Substitutions in a nanobody against a bacterial deaminase

The target is a bacterial 2-iminobutanoate/2-iminopropanoate deaminase. Its site consists of helical surface and neighboring loops, where small hydrophobic side chains and glycines lie among charged residues. The binder is a 116-residue nanobody, numbered sequentially along its chain.

Target sequence: MVGWNNEVTFESDDFVDQVRRALQNIVTLLAEAGGRPEHLVRLVWYVTDREEYLRSQEALGRAYREVIGRHYPAMSVVEVKGLVEPGAKVEIEATAVIPDGDERPGREHRRGRREGGK

Starting nanobody: EVQLVESGGGQVETGGSLRLSCQASGSISSIIVMAWFRQRPGKEREFVATITIDNGDTTYGSSVKGRFTISRDNAKSTVYLQMNSLKPEDTAVYYCYAVSYYSSSWGQGTQVTVSS

Computed backbone of the complex, before any changes:
């Protein structure tokens, strides 16, 4: 029998779990626009602990491939003193370009985070 | 590759209910998010609802929130759209959409007609 089996429970305080959740939220936003991960053109990672990020590379790589796949847009990682959300260790900002007529004929294309640029 | 088959469309009176189904097959283990869209007569295709497959989190378009519920049955690789309190403006072709980490797929659509 074949079906979905998603039983992973994330600890909200765990760094890799927070990254996985942030990436999943990005995919949800892409899906709302009729897009997919290959439409990502840039990711900016804001982390509160640079050393935790560096130590977690193997687990982050697995989480990334399981959610985004093997698409690697331009990326920056920046350490910040803190994030507004209590307990947050990471925030990921995404920019995507979904070509007109790709996957959703007739839908107006939203530009990344440059709101009002048209 | 992922294939999507919608079912459950039909004609119903204002205030009625329908449940749509979308069964996924093929490379279904790669699916991260499933969604419903609709295309009303003379309008562009618009977002209706999403569900994240691993944890069940949902989002809804503003015009359907509170009336429609998206859900999943992971054992059957199926996503549902329960549509309650239907209005004539809900008349549309409803499409299932799946996003995986290496592709995306649309279903063929199922017609929903809400009569006055």
């Amino acid at each position: 029998m074949v079906g979905w089996n998603n039983e992973v429970t994330f600890e909200s305080d765990d760094f890799v779990d927070q990254v996985r959740r942030a990436l999943q939220n990005i995919v949800t936003l892409l899906a709302e626009a009729g897009g997919r991960p290959e439409h990502l053109v840039r990711l900016v990672w804001y982390v509160t602990d640079r050393e935790e990020y560096l130590r977690s590379q193997e687990a982050l790589g697995r989480a990334y491939r399981e959610v985004i796949g093997r698409h690697y847009p331009a990326m920056s990682v920046v350490e910040v003193k803190g994030l507004v959300e209590p307990g947050a260790k990471v925030e990921i900002e995404a920019t995507a370009v979904i070509p007109d007529g790709d996957e959703r004929p007739g839908r107006e294309h939203r530009r990344g985070r440059r709101e009002g640029g048209k | 590759e992922v294939q999507l088959v919608e079912s459950g469309g039909g004609q119903v009176e204002t205030g009625g209910s329908l449940r749509l189904s979308c069964q996924a097959s093929g490379s279904i283990s790669s699916i991260i998010v499933m969604a419903w869209f609709r295309q009303r007569p003379g309008k562009e295709r618009e977002f209706v609802a999403t569900i994240t497959i691993d944890n069940g989190d949902t989002t809804y378009g503003s015009s359907v929130k509170g009336r429609f519920t998206i859900s999943r049955d992971n054992a059957k690789s199926t996503v549902y759209l329960q549509m309650n309190s239907l209005k004539p403006e809900d008349t549309a072709v409803y499409y299932c959409y799946a996003v995986s980490y290496y592709s995306s797929s649309w279903g063929q659509g199922t017609q929903v007609t809400v009569s006055s």

Every structure and outcome here is computed, with a model's assessment of the interface standing in for any experiment. Each design makes substitutions in the best design so far, initially the starting nanobody, and is compared with it.

What does Thr52 to Ser do in the nanobody's CDR2?

Prediction: Computed binding goes down sharply. Thr52 hydrogen-bonds to target Thr28, whereas the Ser variant cannot be placed reliably. Serine keeps the hydroxyl, so the missing methyl group and branched shape may be what matters.

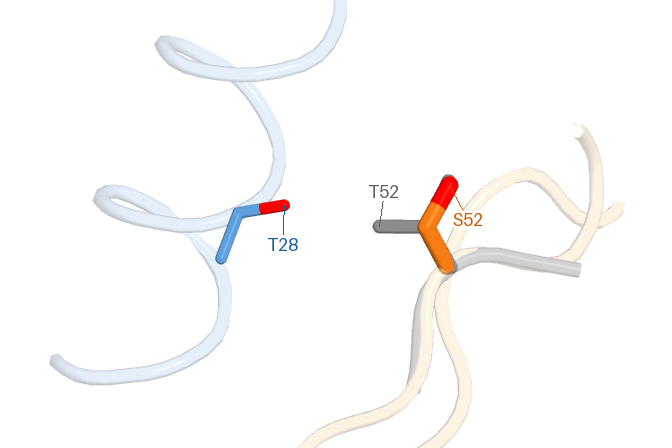
Thr52 to Ser near target Thr28, overlaid on the earlier pose, with the old side chain gray, the new one orange and target residues blue. In every panel, a dashed line is a polar contact in that particular model; the discussion ignores those that don't recur across predictions.

How does Thr59 to His, also in CDR2, fare?

Prediction: It is strongly disfavored by the calculation. Thr59 hydrogen-bonds to target Glu32, and with His no dependable binding geometry emerges. Histidine can donate a hydrogen bond too, but its ring may be too bulky here.

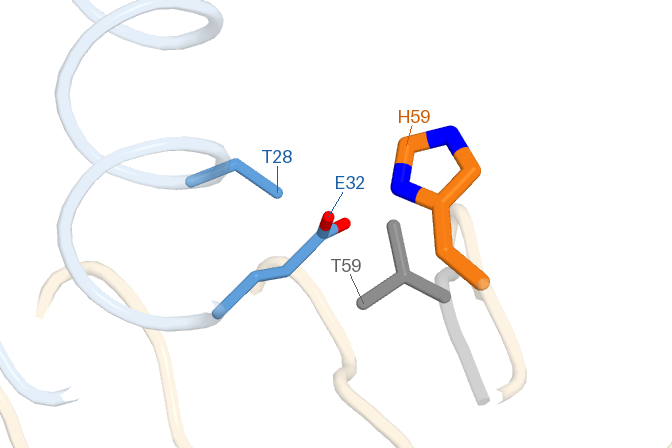
Thr59 to His, with target Thr28 and Glu32.

What follows from Ser103 to Gly in CDR3?

Prediction: Computed binding goes up, and this becomes the best design so far. Both residues only graze target Arg36, and the binder's Tyr101 loses contact with target Gly69. These contacts do not explain the gain, though glycine may let the loop bend more easily.

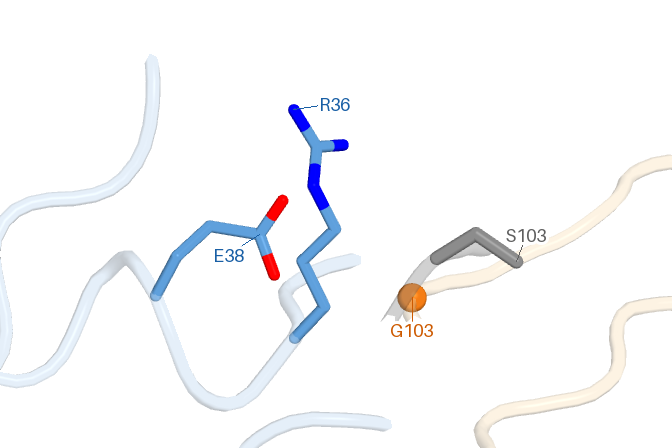
Ser103 to Gly, with target Arg36 and Glu38.

What about Ile31 to Phe together with Val33 to Ile, both in CDR1?

Prediction: The pair is predicted to be very damaging. Beforehand, Ile31 rests against target Trp4, and Val33 against target Val27, Thr28 and Ala31. Afterward, the model is unsure where the nanobody sits. Both side chains grow, so crowding is plausible, but neither can be singled out.

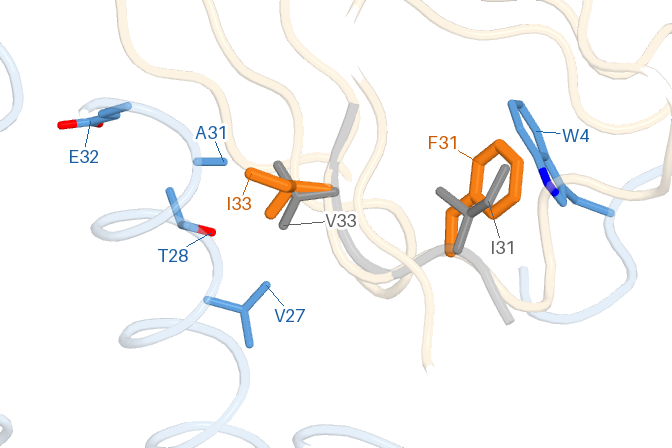
Ile31 to Phe and Val33 to Ile, overlaid on the earlier pose, with target Trp4, Val27, Thr28 and Ala31.

What is the effect of Tyr101 to Val in CDR3?

Prediction: The calculation favors it, and Val101 is carried forward alongside Gly103. Tyr101 leans on target Glu66, while Val101 nestles against target Val67, Ile68 and Gly69 and makes a backbone hydrogen bond to target His71. The binder's Tyr95 and Trp106 also reach target Pro105, although its Val33 loses target Thr28. A compact hydrophobic side chain seems to suit this helix end better than a long aromatic one.

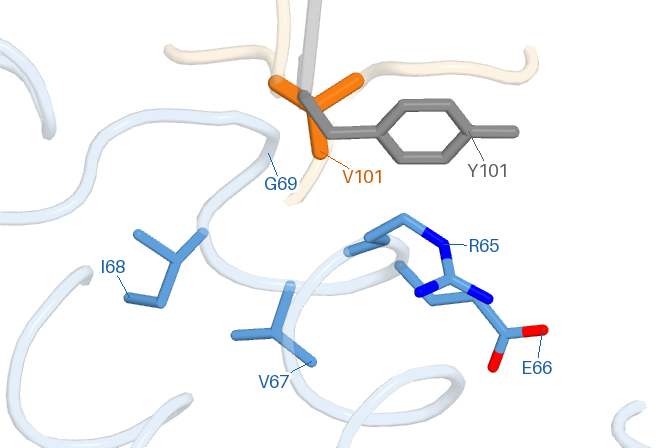
Tyr101 to Val, with target Glu66, Val67, Ile68 and Gly69.

How does the design respond to Ile32 to Leu in CDR1 plus Ser100 to Glu in CDR3?

Prediction: Computed binding falls steeply. Ile32 lies against target Val27 and Val67, and Ser100 just brushes target Pro37; the variant has no trustworthy placement. Leucine's different branching could spoil the fit between the valines, or the new charge could be unwelcome. This design cannot separate the two.

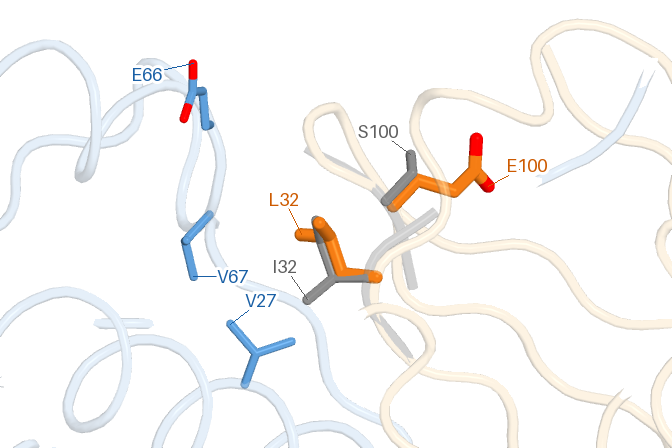
Ile32 to Leu and Ser100 to Glu, overlaid on the earlier pose, with target Val27, Glu66 and Val67.

What happens with Tyr97 to Asn in CDR3?

Prediction: The substitution is heavily disfavored by the calculation. Tyr97 covers target Ala31 and Gly34 and hydrogen-bonds to the backbone of target Gly34 and Gly35. Asn97 makes no lasting contact, and the binder's Val99 loses target Pro37. Glycines leave backbone accessible, but asparagine is probably too short to reach it.

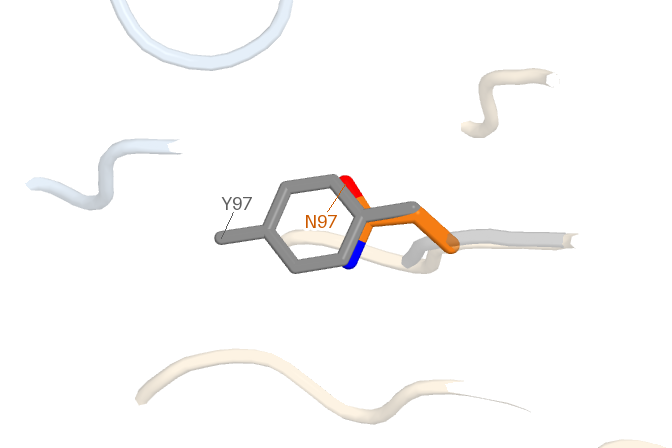
Tyr97 to Asn, with the old binder overlaid on the new pose and no target residue near enough to draw.

What comes of Ile31 to Val in CDR1 with Ser104 to Arg in CDR3?

Prediction: Computed binding goes down a long way. Ile31 by now has no consistent target contact, while Val31 touches target Trp4. Ser104 sits against target Arg36; Arg104 keeps that contact and hydrogen-bonds to the backbone of target Gly34, but brings two positive charges together. Repulsion may outweigh the added contacts, though neither substitution is tested alone.

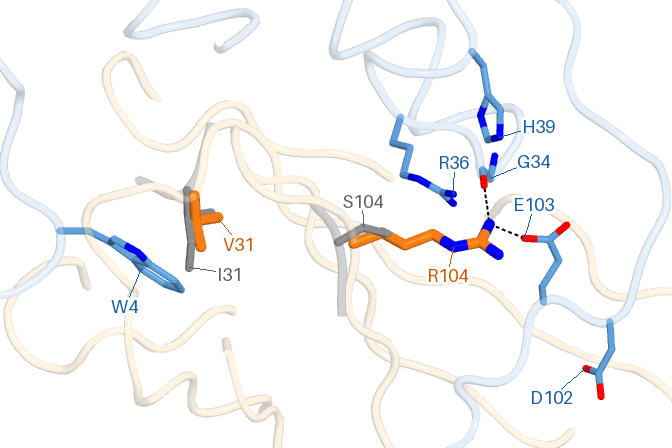
Ile31 to Val and Ser104 to Arg, with target Trp4, Gly34 and Arg36.

What does Ile28 to Thr change in CDR1?

Prediction: It is predicted to be tolerated, with about the same result, and Ile28 stays. Although Ile28 meets the target's N-terminal segment in the starting complex, neither residue engages the target consistently now. That probably explains why added polarity matters so little.

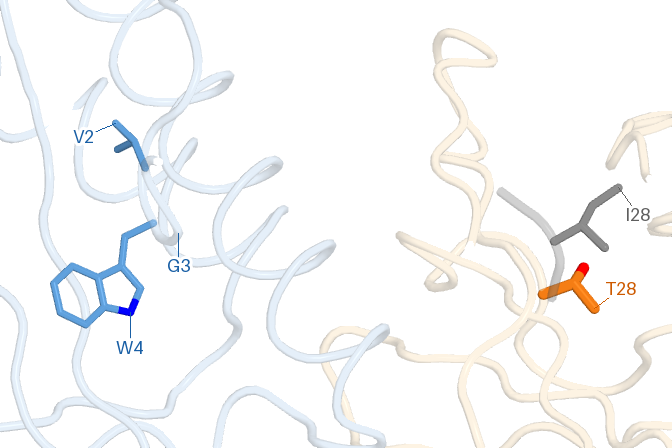
Ile28 to Thr, with target Val2, Gly3 and Trp4.

How do Val33 to Ile in CDR1 and Val101 to Leu in CDR3 fare together?

Prediction: The calculation disfavors them strongly. Ile33 keeps valine's contacts with target Val27 and Ala31 and adds target Thr28. Leu101 only skims target Arg65 through Gly69, without valine's close fit or its backbone bond to target His71. The nanobody shifts, separating its Ile32 from target Val27 and its Arg45 from target Pro105, and breaking the bond from its Thr52 to target Thr28. Extra bulk at either position could be responsible.

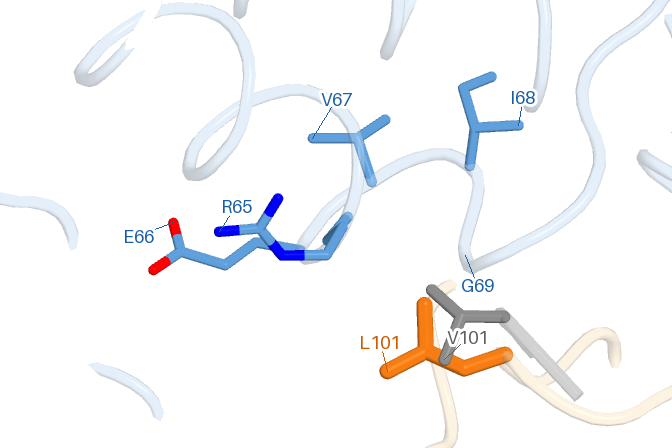
Val101 to Leu, with target Arg65 through Gly69.

What is the result of Asp54 to Ser in CDR2?

Prediction: Computed binding is essentially unchanged, and Asp54 is retained. Both residues hydrogen-bond to target Gln24, suggesting that this bond needs no negative charge. The nanobody moves and its Arg45 and Tyr95 leave target Pro105, at no evident net cost.

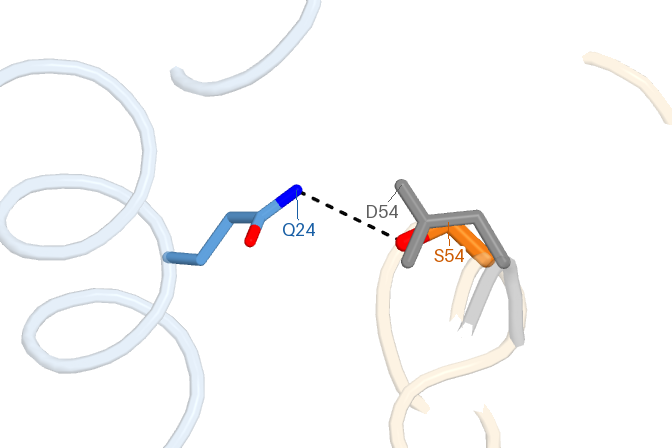
Asp54 to Ser near target Gln24, with the old binder overlaid on the new pose.

What does the model make of Thr59 to Asn in CDR2?

Prediction: Computed binding goes down. Asn59 preserves the hydrogen bond to target Glu32 and also presses against it. The binder's Val33 gains target Thr28 and its Thr50 gains target Glu32, but its Val101 loses target Ile68. Keeping the bond is apparently not enough, and threonine's compact shape may seat the nanobody better.

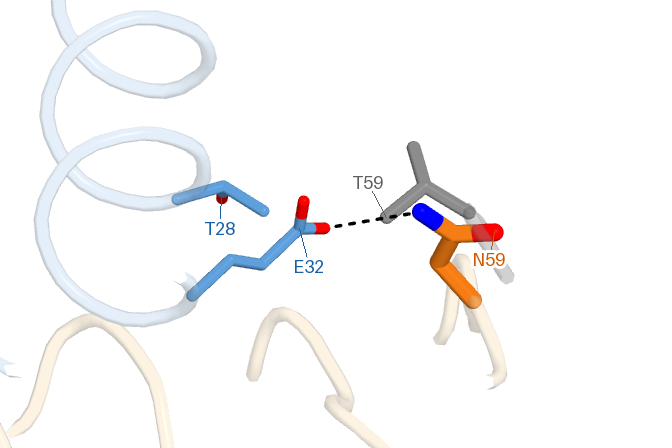
Thr59 to Asn, with target Thr28 and Glu32.

What about Thr50 to Tyr in CDR2 combined with Val101 to Gln in CDR3?

Prediction: This design is predicted to be severely damaging to binding. Thr50 lightly touches target Thr28, Ala31 and Glu32, and Val101 fits against target Val67, Ile68 and Gly69. With both replaced, the model finds no convincing arrangement. Tyrosine may crowd the helix, and glutamine brings a polar group to a hydrophobic contact; either could account for the loss.

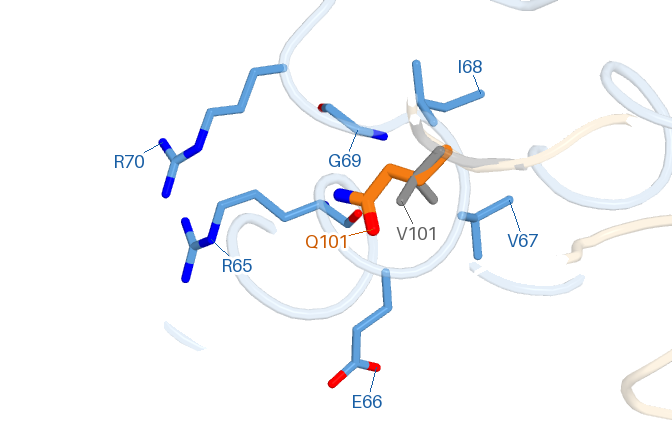
Val101 to Gln, overlaid on the earlier pose, with target Arg65 through Arg70.

How does Ser104 to Leu in CDR3 turn out?

Prediction: Computed binding drops markedly. Ser104 lies against target Arg36, while the Leu variant's position on the target is uncertain. Leucine is uncharged, so repulsion cannot explain both this result and the earlier design with Arg104. Limited room would fit both.

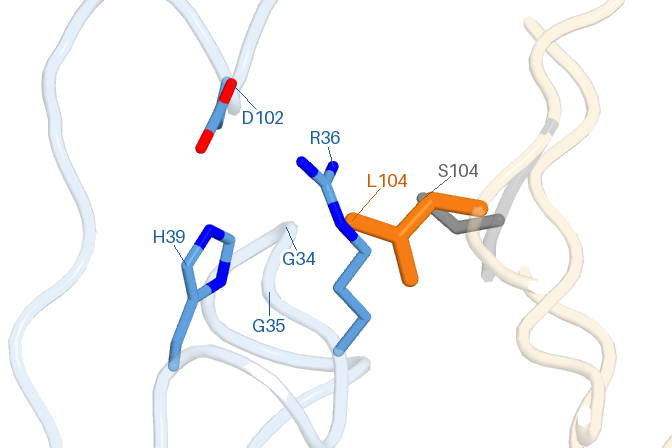
Ser104 to Leu, overlaid on the earlier pose, with target Gly34, Gly35 and Arg36.

What does Thr50 to Arg do in CDR2?

Prediction: It is strongly disfavored by the calculation. Threonine's light contacts with target Thr28, Ala31 and Glu32 give way to a complex that cannot be modelled with assurance. Arginine might seem a natural partner for the glutamate, but there may be too little space for it, as for tyrosine.

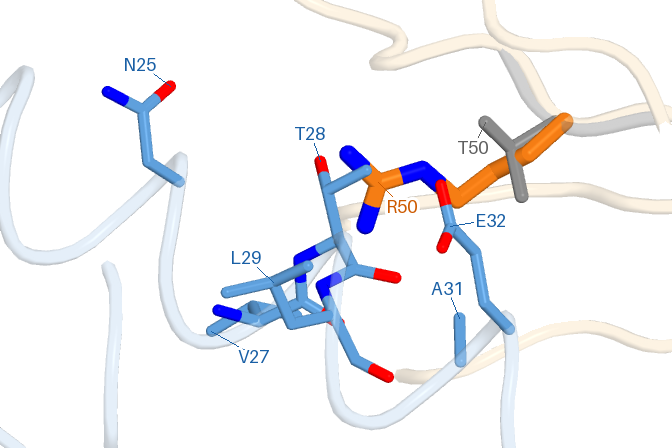
Thr50 to Arg, overlaid on the earlier pose, with target Thr28, Ala31 and Glu32.

What happens when Asp54 to Ser accompanies Thr59 to Tyr in CDR2?

Prediction: Computed binding goes down greatly. Ser54 maintains the hydrogen bond to target Gln24. Tyr59 gives up threonine's bond to target Glu32 and leans on target Thr28, while the binder's Val101 loses target Ile68. Since Ser54 alone is tolerated, Tyr59 is the likely cause, in keeping with the losses from the other larger residues at this position.

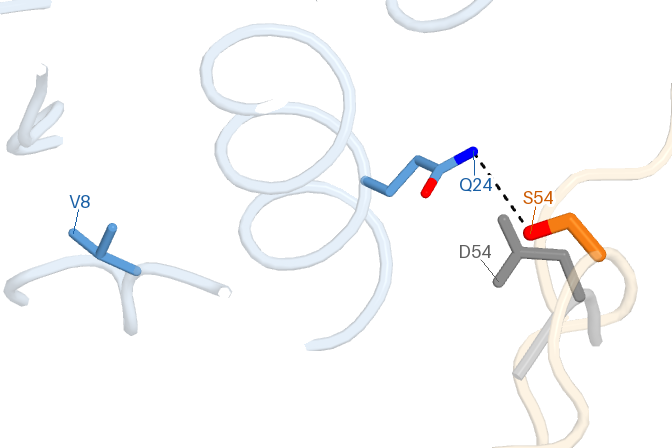
Asp54 to Ser, with target Val8 and Gln24.

What follows from Tyr97 to Arg in CDR3?

Prediction: It is predicted to be highly damaging. Like tyrosine, Arg97 touches target Gly34 and hydrogen-bonds to the backbone of target Gly34 and Gly35. It trades the close contact with target Ala31 for a backbone bond and puts a positive charge near target Arg36. The nanobody shifts, and its Val99 loses target Val27 and Pro37. Taken with Asn97, this suggests that the neutral ring matters along with reach.

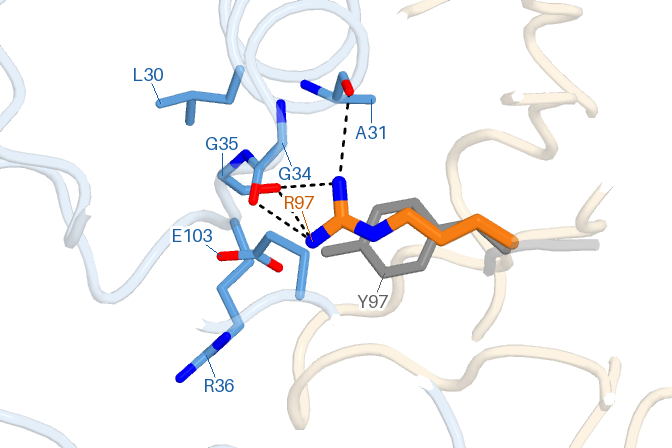
Tyr97 to Arg, with target Ala31, Gly34, Gly35 and Arg36.

How do Thr52 to Ile and Asp54 to Glu, both in CDR2, fare?

Prediction: The pair is predicted to be advantageous, and both are kept. Ile52 exchanges the hydrogen bond to target Thr28 for contact with target Gln24, while the binder's Thr50 settles against Thr28. Glu54 still hydrogen-bonds to Gln24 and, being longer than aspartate, adds a salt bridge with target Arg20. Neither substitution can take sole credit. Alongside the Ser52 result, this suggests that a branched side chain matters more at position 52 than a hydroxyl.

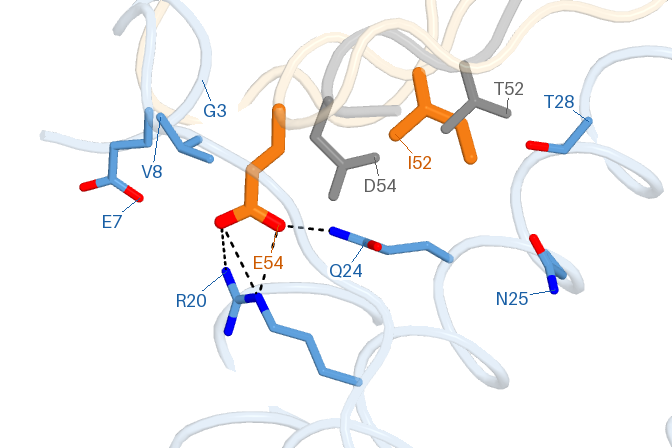
Thr52 to Ile and Asp54 to Glu, with target Arg20, Gln24 and Thr28.

This design is the best overall, combining Thr52 to Ile, Asp54 to Glu, Tyr101 to Val and Ser103 to Gly. Its computed binding is far above that of the starting nanobody, and its interface is modelled with confidence.

Final nanobody: EVQLVESGGGQVETGGSLRLSCQASGSISSIIVMAWFRQRPGKEREFVATIIIENGDTTYGSSVKGRFTISRDNAKSTVYLQMNSLKPEDTAVYYCYAVSVYGSSWGQGTQVTVSS

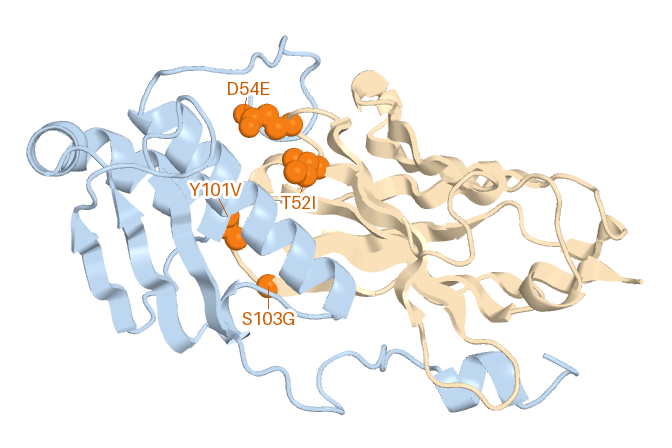
The final complex, with the target pale blue, the binder pale orange and side chains that differ from the start as orange spheres.

What does this target want from a binder?

The predictions favor compact hydrophobic side chains at the center: binder Ile32, Val33 and Val99 around target Val27 and Ala31, and binder Val101 against target Val67, Ile68 and Gly69. They favor tyrosine at binder position 97, where a neutral ring can cover target Ala31 and bond to the glycine backbone beyond it, and flexible glycine at binder position 103. In the framework, Phe37 and Phe47 flank target Glu32, while Arg45, Tyr95 and Trp106 meet target Pro105, though none of these is varied.

In CDR2, they favor small threonines at 50 and 59, the latter bonded to target Glu32, and branched Ile52 paired with Glu54, whose acidic side chain reaches target Arg20 and Gln24.

The predictions argue against bulk at binder positions 50, 59 and 104, serine at 52, and positive charge beside target Arg36. Designs with Ile33, Leu101 or Gln101 also fare poorly, though each carries a second substitution. Added contacts alone are a weak guide, since several designs gain them while computed binding goes down.